# Interface replacements in an antibody Fv against glyoxalase

The starting design is an antibody Fv modelled against a glyoxalase from Pseudomonadota. Its heavy chain (HC) lies across a helical patch and the adjoining loop, while its light chain (LC) covers a nearby turn between strands.

Target sequence: MFSHIALGSNDLARTKIFYDAIMAVQGAEVMDTSKKPDRLMYIHNGQRIILITPINGQPATCANGETLGLAMTSPEQVDAWHKAGTEHGGVTAEDPPGVRHSPMGDMYLAYLRDPDGNKLCAFYKMP

Starting design: VH: QVQLVQSGAEVKKPGASVKVSCKAFGYTFTDYTMHWVRQAPGQGLEWVGWIIPKYGFSNYAQKFQGRVTMTRDTSISTAYMELSRLRSDDTAVYYCARFVSGHLIFDIWGQGTMVTVSS VL: DIQMTQSPSSVSASVGDRVTIACRASESIEDFLNWYQQRPGKAPQLLIYAADTLESGVPSRFSGSGSGTDFTLTINSLQPEDFATYYCQQTLIVPYTFGGGTKLEIK

A model of the two together, with the target as the first chain:
């Protein structure tokens, strides 16, 4: 479905510390962006996350109500993701990691805000 | 020197399991994903899956899902691949390979482990 | 899965010849294409990554080209040590599939 997602950053060095940590949990690869120093890029199974300073030169903002969901393969991976994020400049959003009940079945979820306030969700669909 | 050293050849009967080891030397084992690739006699290369040594999470090719398990022991810098319910078409040389981010390459390969499945 | 098709499956050539090997992906893999050399009884060794970039220590007689779906490995002025099997590999989408190989034999 997606080729990429781009999220805003106000400090790429700070952003790199956070995203290197959480992407390593998922096994995403860090791409060489030395030719475009205004961004970071991660690739996982053909899909890209780009962290970029805004082209218009204004401060990056995050949209209220937006969440980027990241699929995980186990509750343990979700917990590792959340721990890696909070240790590297992210903060817990919403409830702590745990089971969430929905009409579509149970899920194991965790939420983080990155250093610029972008909201992320790691989730695992429980059997 | 950077190298990957694998366990020795195995002969197994159909239905058995095999566990191949891959020990890393000369680099930080937890900094790179480890991949497994096999090669049937006289045939090409087939990707089996990967493991993230730092965390132990893995991903397998669909063909092997349910029969392969990849693990590691970070205290001895060693990755493992276990293949269960062996059949004759699992006869192959099994390689471990270090994966390097940035350019998505297998830069260092183990010497290979021959697994022969025969009745 | 992305299928990788190599041609030819084998080629006979003499020392000093120029050899060209083709690799085609079943869908665009951009430039996520690697070339490996495998000598008999040995593990594969990386030659080229990102379609056209030589790995450190690889002789300049090797070159790669292409993007999208069609890729080429070229060996200029073939040397005795170049008689081996060559594989392309895509690394865009798991499973990271390989081509069927091209065996380069001495004439």
């Amino acid at each position: 479905m997606f080729s990429h997602i781009a999220l805003g950053s106000n400090d790429l060095a700070r952003t790199k510390i956070f995203y290197d940590a959480i992407m390593a949990v998922q096994g995403a690869e860090v791409m060489d962006t030395s030719k475009k120093p205004d961004r970071l890029m991660y690739i996982h199974n053909g899909q890209r996350i780009i962290l970029i300073t805004p082209i218009n030169g204004q401060p990056a903002t995050c949209a209220n109500g937006e969440t980027l969901g990241l699929a995980m393969t186990s509750p343990e991976q979700v917990d590792a993701w959340h721990k890696a994020g909070t240790e590297h400049g992210g903060v817990t959003a919403e409830d702590p990691p745990g089971v969430r009940h929905s009409p579509m079945g149970d899920m194991y979820l965790a939420y983080l805000r990155d250093p610029d306030g972008n909201k992320l969700c790691a989730f695992y669909k429980m059997p | 020197q950077v190298q990957l050293v694998q366990s020795g050849a195995e002969v197994k009967k159909p239905g058995a399991s095999v566990k191949v080891s891959c020990k890393a030397f000369g680099y930080t084992f937890t900094d790179y994903t480890m991949h497994w690739v096999r090669q049937a006699p006289g045939q090409g290369l087939e990707w089996v899956g990967w493991i993230i040594p730092k965390y132990g999470f893995s991903n397998y090719a669909q063909k092997f899902q349910g029969r392969v398990t990849m693990t590691r022991d970070t205290s001895i810098s060693t990755a493992y691949m276990e293949l269960s319910r062996l059949r004759s078409d699992d006869t192959a040389v099994y390689y471990c390979a270090r994966f390097v981010s940035g350019h998505l390459i297998f830069d260092i390969w183990g010497q290979g482990t021959m697994v022969t499945v025969s009745s | 899965d992305i299928q990788m098709t190599q041609s030819p499956s084998s080629v006979s050539a003499s020392v000093g010849d120029r050899v060209t090997i083709a690799c085609r992906a079943s869908e665009s893999i951009e430039d996520f294409l690697n070339w490996y050399q495998q000598r008999p009884g040995k593990a594969p060794q990386l030659l080229i990554y990102a379609a056209d970039t030589l790995e450190s220590g690889v002789p300049s007689r090797f070159s790669g080209s292409g993007s999208g779906t069609d890729f080429t490995l070229t060996i200029n002025s073939l040397q005795p040590e170049d008689f081996a099997t060559y594989y392309c590999q895509q690394t865009l989408i798991v499973p990271y599939t390989f081509g069927g190989g091209t065996k380069l034999e001495i004439k």

All structures and binding outcomes here are computed, and none has been measured. Numbering is sequential along each chain. Binder residues carry HC or LC, and all others belong to the target.

In CDR-H2, HC Ile52 rests against Gly27, HC Tyr55 covers Ala24, Val25 and Ala80, and HC Phe57 lies over Val25, Glu76, Gln77 and Ala80. In CDR-H3, HC Phe99, HC Ser101 and HC Leu104 surround Glu29, while HC Gly102 makes a main-chain hydrogen bond with Val30.

In CDR-L1, LC Glu30 forms a salt bridge with Arg48, and LC Phe32 meets Met31 and Ile43. CDR-L3 runs along Asn45 and Gly46, held by backbone hydrogen bonds from LC Leu92 and LC Val94. Each candidate is compared with the reference, the best design so far, which is initially this one.

## HC Ile52→Thr

The predicted verdict on HC Ile52→Thr is greatly reduced binding. Isoleucine lays a hydrocarbon surface against Gly27, where the lack of a side chain exposes the target backbone. Threonine is shorter and more polar, so it probably covers this spot less well, although the candidate's placement is too uncertain to confirm that. The reference stays.

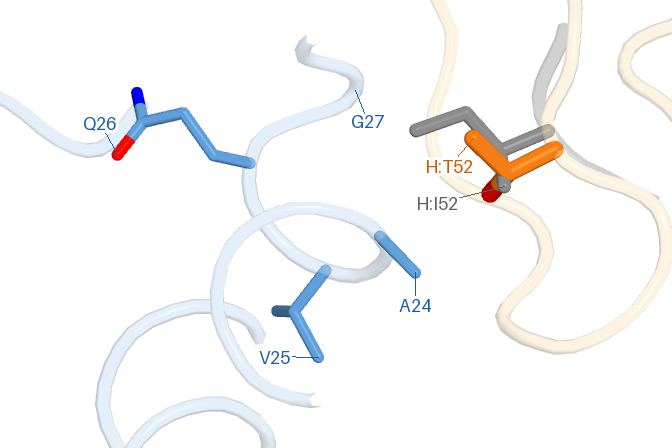
HC Ile52→Thr near Gln26 and Gly27, with the old side chain gray, the new one orange and target residues blue. These views use one predicted model apiece and draw its polar contacts as dashes; a bond that most other predictions lack is treated as absent in the text.

## HC Phe57→Asn + HC Gly102→Leu + HC His103→Tyr + LC Val94→Asn

The binder takes these four replacements, and what follows for predicted binding is severe impairment. HC Asn57 gives up the ring covering the helices, and HC Leu102 adds bulk where the backbone bonds to Val30. HC His103 has no stable contact to lose, while LC Val94 bonds to Asn45 through its backbone. The new contacts cannot be assigned, and the candidate is dropped.

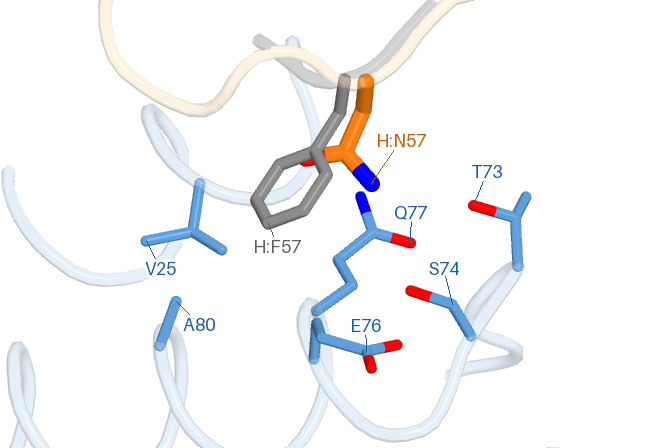
HC Phe57→Asn, overlaid on the reference pose near Val25, Glu76, Gln77 and Ala80.

## HC Ile52→Asn + HC Tyr55→Arg + HC Phe57→Tyr + LC Phe32→Tyr

Modelled binding after these replacements is far worse than that of the reference. Each adds polarity or charge against largely nonpolar surface, at Gly27, the helices or the Met31 and Ile43 pair. Burying such groups without partners may be costly, but no dependable arrangement emerges to test the idea.

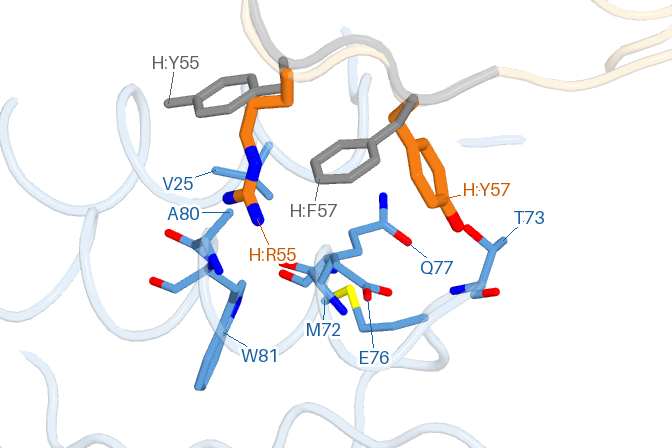
HC Phe57→Tyr + HC Tyr55→Arg, overlaid on the reference pose near Val25, Gln77 and Ala80.

## HC Tyr55→Trp + HC Gly102→Asn

The computed verdict on this pair is much weaker binding. Both enlarge a contacting residue, one over Ala24, Val25 and Ala80 and the other beside the Val30 backbone. Crowding is plausible at either site, but the new geometry is unresolved and the effects cannot be separated.

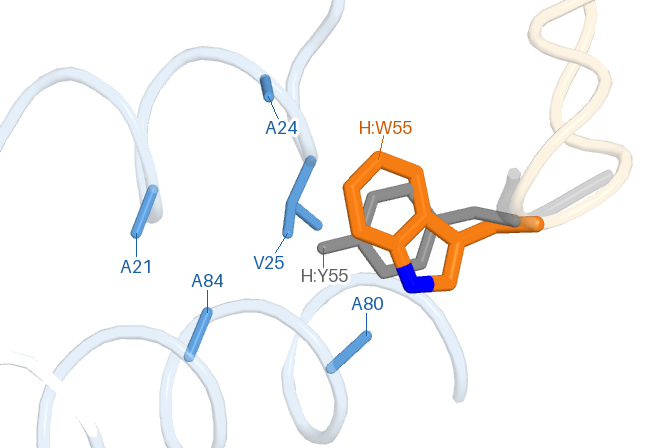
HC Tyr55→Trp beside Ala21, Ala24, Val25, Ala80 and Ala84.

## HC Ile52→Leu + LC Val94→Thr

The binder receives two replacements of similar size to the originals, and the predicted result is impaired binding. Leucine moves the branch point of the side chain facing Gly27, while threonine exchanges a methyl for a hydroxyl near Asn45. Shape or polarity could matter, though without a trustworthy placement the contacts do not explain the loss.

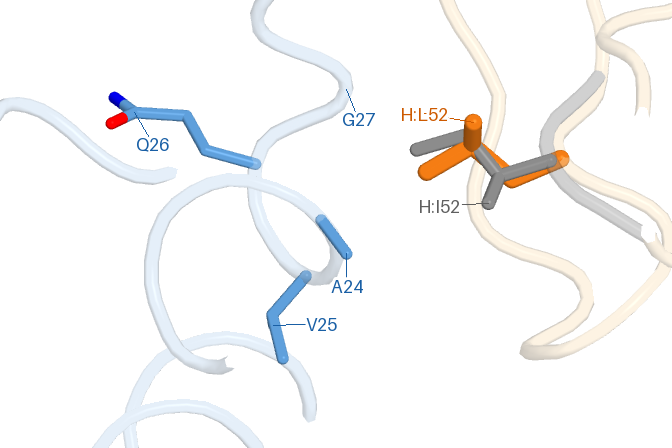
HC Ile52→Leu beside Val25, Gln26 and Gly27.

## HC Ile52→Leu + HC Phe57→Leu + HC Leu104→Phe + LC Phe32→Gly

Binding after this set is expected to be far worse than that of the reference. LC Gly32 has no side chain to offer Met31 and Ile43, and HC Leu57 offers the helices less surface. The residues facing Gly27 and Glu29 also change shape. Lost nonpolar contact is a reasonable inference, although the complex is poorly defined.

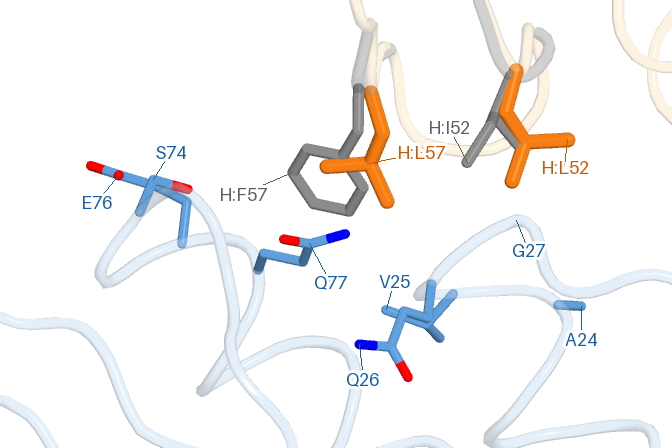
HC Phe57→Leu + HC Ile52→Leu, overlaid on the reference pose near Val25, Gly27 and Gln77.

## HC Ile52→Leu + HC Tyr55→Trp + HC Phe57→His + HC Gly102→Val

The predicted verdict on this combination is sharply reduced binding. It reshapes the CDR-H2 face over Gly27 and the helices, and puts a branched residue where glycine approaches Val30. The candidate has no reliable position on the target, so no single replacement can be blamed.

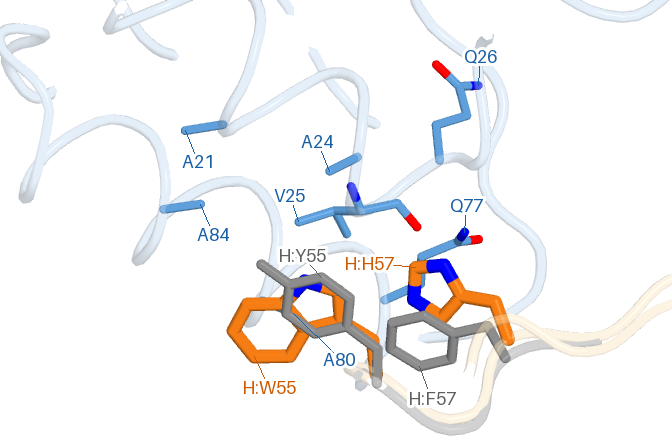
HC Phe57→His + HC Tyr55→Trp, overlaid on the reference pose near Ala24, Val25 and Ala80.

## HC Phe57→Leu

The binder is changed by HC Phe57→Leu alone, and what follows is a large loss of predicted binding. The phenyl ring spans Val25, Glu76, Gln77 and Ala80. Where leucine would sit is uncertain, but since it too is nonpolar, the result suggests that this patch needs the ring's breadth or flatness as well as its hydrophobicity.

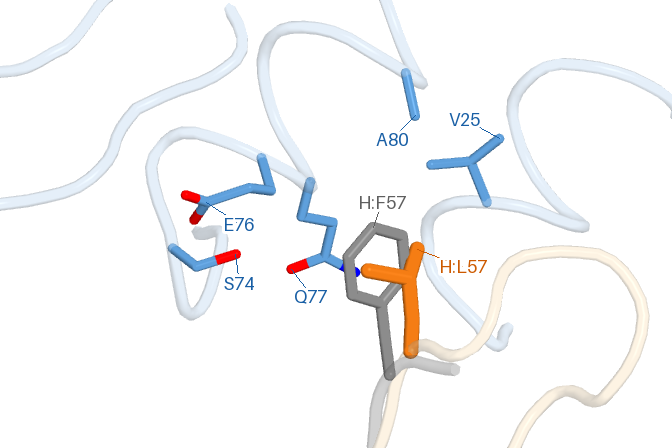
HC Phe57→Leu beside Val25, Glu76, Gln77 and Ala80.

## HC Phe57→Trp + HC Ser101→Thr + LC Phe32→Val + LC Leu92→Val

Computed binding after these replacements falls far below that of the reference. The HC side chains grow against the helices and Glu29, while the LC side chains shrink against Met31, Ile43 and Gly46. This could combine crowding with gaps, but the new interface cannot be modelled with confidence.

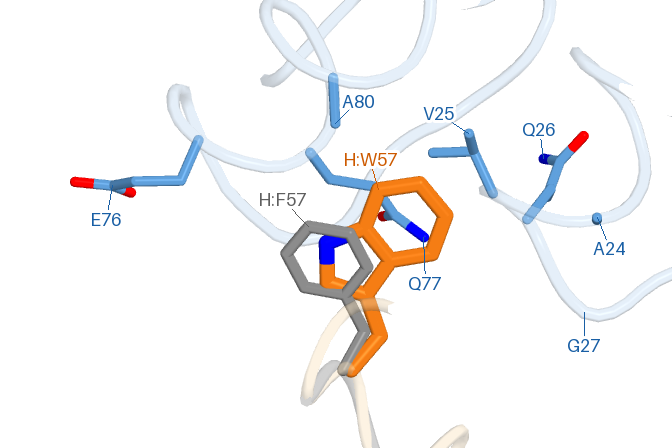
HC Phe57→Trp, overlaid on the reference pose near Val25, Glu76, Gln77 and Ala80.

## HC Phe57→Tyr + LC Leu92→Phe

The modelled verdict on this pair is greatly reduced binding. Tyrosine keeps the ring facing the helices but adds a hydroxyl that needs room and a partner. Phenylalanine adds bulk where LC Leu92 touches Gly46 and bonds to its backbone. Either could disturb a close fit, and the uncertain structure does not say which.

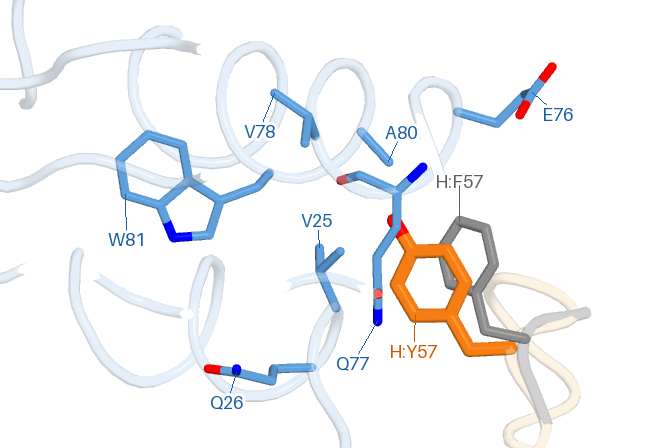
HC Phe57→Tyr, overlaid on the reference pose near Val25, Gln77, Ala80 and Trp81.

## HC Ile52→Pro + HC Phe57→Tyr + HC Phe99→Tyr + LC Phe32→Leu

The binder takes these four replacements, with impaired binding as the predicted consequence. Proline constrains the backbone opposite Gly27, the rings facing the helices and Glu29 gain hydroxyls, and Met31 and Ile43 lose their aromatic partner. The new contacts are unknown, leaving it unexplained why the loss is milder than in the other HC Tyr57 candidates. The starting design remains the reference.

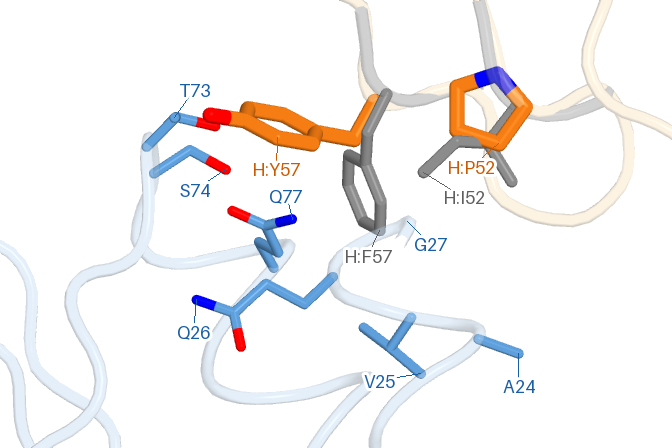
HC Phe57→Tyr + HC Ile52→Pro, overlaid on the reference pose near Val25, Gly27 and Gln77.

## HC Trp50→Arg + HC Ser101→Arg + HC Gly102→Trp + LC Val94→Leu

Predicted binding after this set is better than that of the reference. In CDR-H2, HC Trp50 only grazes Gly27 and His44, whereas HC Arg50 hydrogen-bonds to the Gln26 backbone. HC Arg101 leaves Glu29 to lie against Gly27 and bond to the Ala28 backbone, and HC Ile52 gains contact with Gln26.

HC Trp102 loses glycine's bond to Val30 and merely brushes Val30 and Asp32, while LC Leu94 keeps the backbone bond to Asn45. Long hydrogen-bond donors reaching exposed backbone may explain the gain, though no replacement is isolated. All four pass into the new reference.

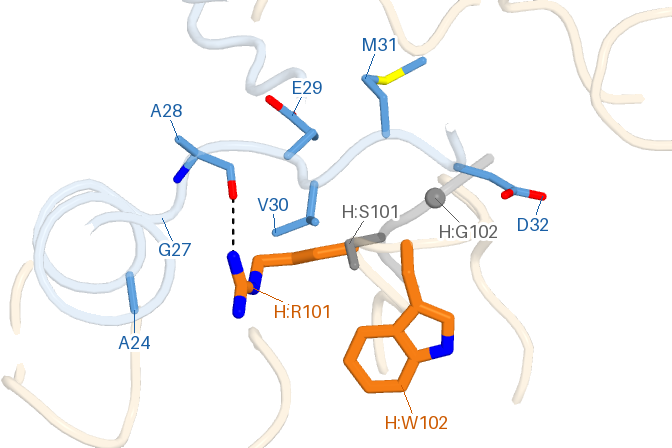
HC Ser101→Arg + HC Gly102→Trp beside Gly27, Ala28, Glu29, Val30 and Asp32.

## HC Arg101→Ser + HC Trp102→Gly

The computed verdict on restoring these two starting residues is improved binding. HC Ser101 gives up arginine's contacts with Gly27 and Ala28, but sits against Glu29 and hydrogen-bonds to both it and the Val30 backbone. HC Gly102 recovers its main-chain bond with Val30, and HC Arg50 gains a bond to the Gly27 backbone.

Small residues seem to let CDR-H3 approach the loop closely. The preceding gain therefore probably comes from HC Arg50, LC Leu94 or both. This candidate retains that pair and becomes the reference.

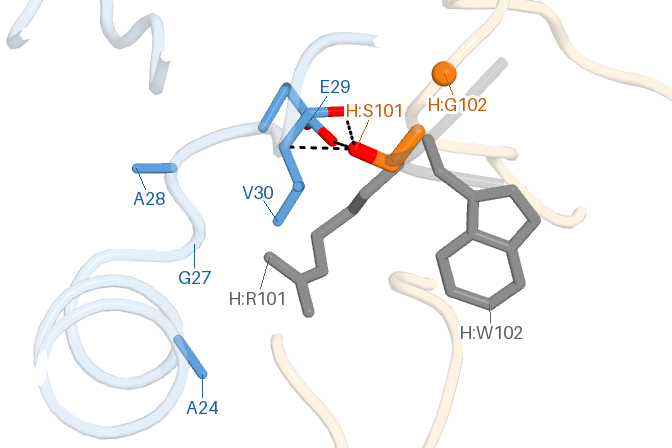
HC Arg101→Ser + HC Trp102→Gly beside Gly27, Ala28, Glu29 and Val30.

## HC Thr33→Lys

The binder is changed by HC Thr33→Lys, and what follows for predicted binding is enhancement. The CDR-H1 threonine makes no lasting contact. Lysine extends along Gly27 and Glu29, hydrogen-bonds to the Ala28 backbone and forms a salt bridge with Glu29. Its reach and positive charge appear to suit this acidic loop, outweighing the loss of the bonds from HC Arg50 to Gly27 and from LC Leu94 to Asn45. The replacement is kept.

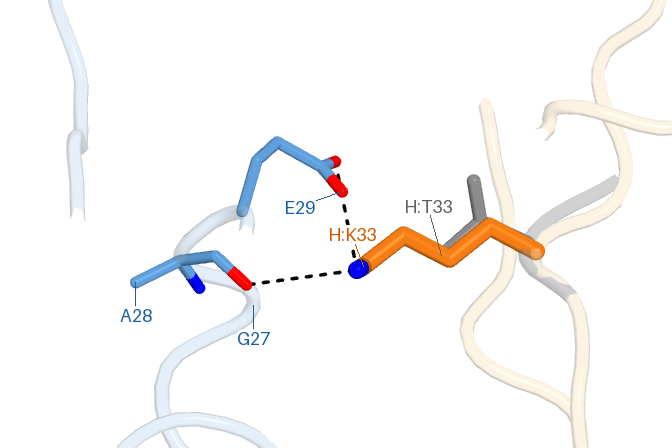
HC Thr33→Lys beside Gly27, Ala28 and Glu29.

## HC Thr33→Lys + HC Trp50→Arg + LC Val94→Leu

The best design overall carries these three replacements. It is predicted to bind far better than the starting design, and its interface is modelled with confidence.

Final design: VH: QVQLVQSGAEVKKPGASVKVSCKAFGYTFTDYKMHWVRQAPGQGLEWVGRIIPKYGFSNYAQKFQGRVTMTRDTSISTAYMELSRLRSDDTAVYYCARFVSGHLIFDIWGQGTMVTVSS VL: DIQMTQSPSSVSASVGDRVTIACRASESIEDFLNWYQQRPGKAPQLLIYAADTLESGVPSRFSGSGSGTDFTLTINSLQPEDFATYYCQQTLILPYTFGGGTKLEIK

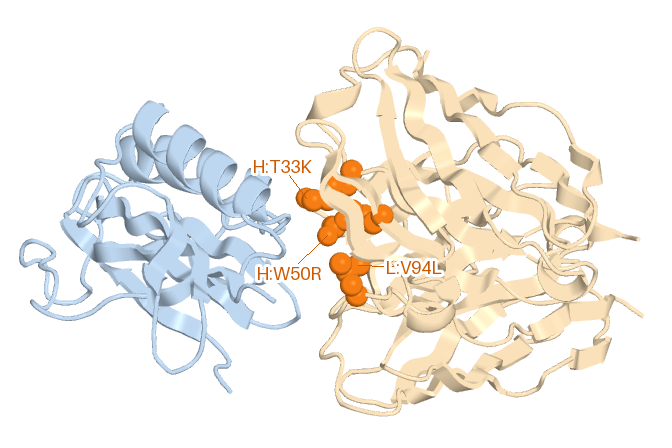
The final complex, with the target pale blue, the binder pale orange and side chains that differ from the start as orange spheres.

## What this target wants from a binder

At the loop from Gly27 to Val30, the predictions favor hydrogen-bond donors and a positive partner for Glu29. HC Lys33 has the clearest support, having been tested alone. Small HC Ser101 and HC Gly102 are preferred to the arginine and tryptophan pair, with HC Phe99 and HC Leu104 flanking Glu29. HC Arg50 and LC Leu94 are favored together, though neither is a main contact in the final model and their separate contributions are unknown.

On the helices, the predictions favor the aromatic face of HC Phe57, with HC Tyr55 beside it. The light chain supplies nonpolar LC Phe32 for Met31 and Ile43, acidic LC Glu30 for Arg48, and LC Leu92 and LC Ile93 along Gly46 and Asn45. Support for HC Tyr55 and these LC residues comes only from modelled contacts or combined replacements.

The clearest changes to avoid are HC Phe57→Leu and HC Ile52→Thr, each of which greatly weakens predicted binding by itself. Every candidate that alters either position fares worse, so the predictions favor preserving this nonpolar face and adding polar contacts at the neighboring loop.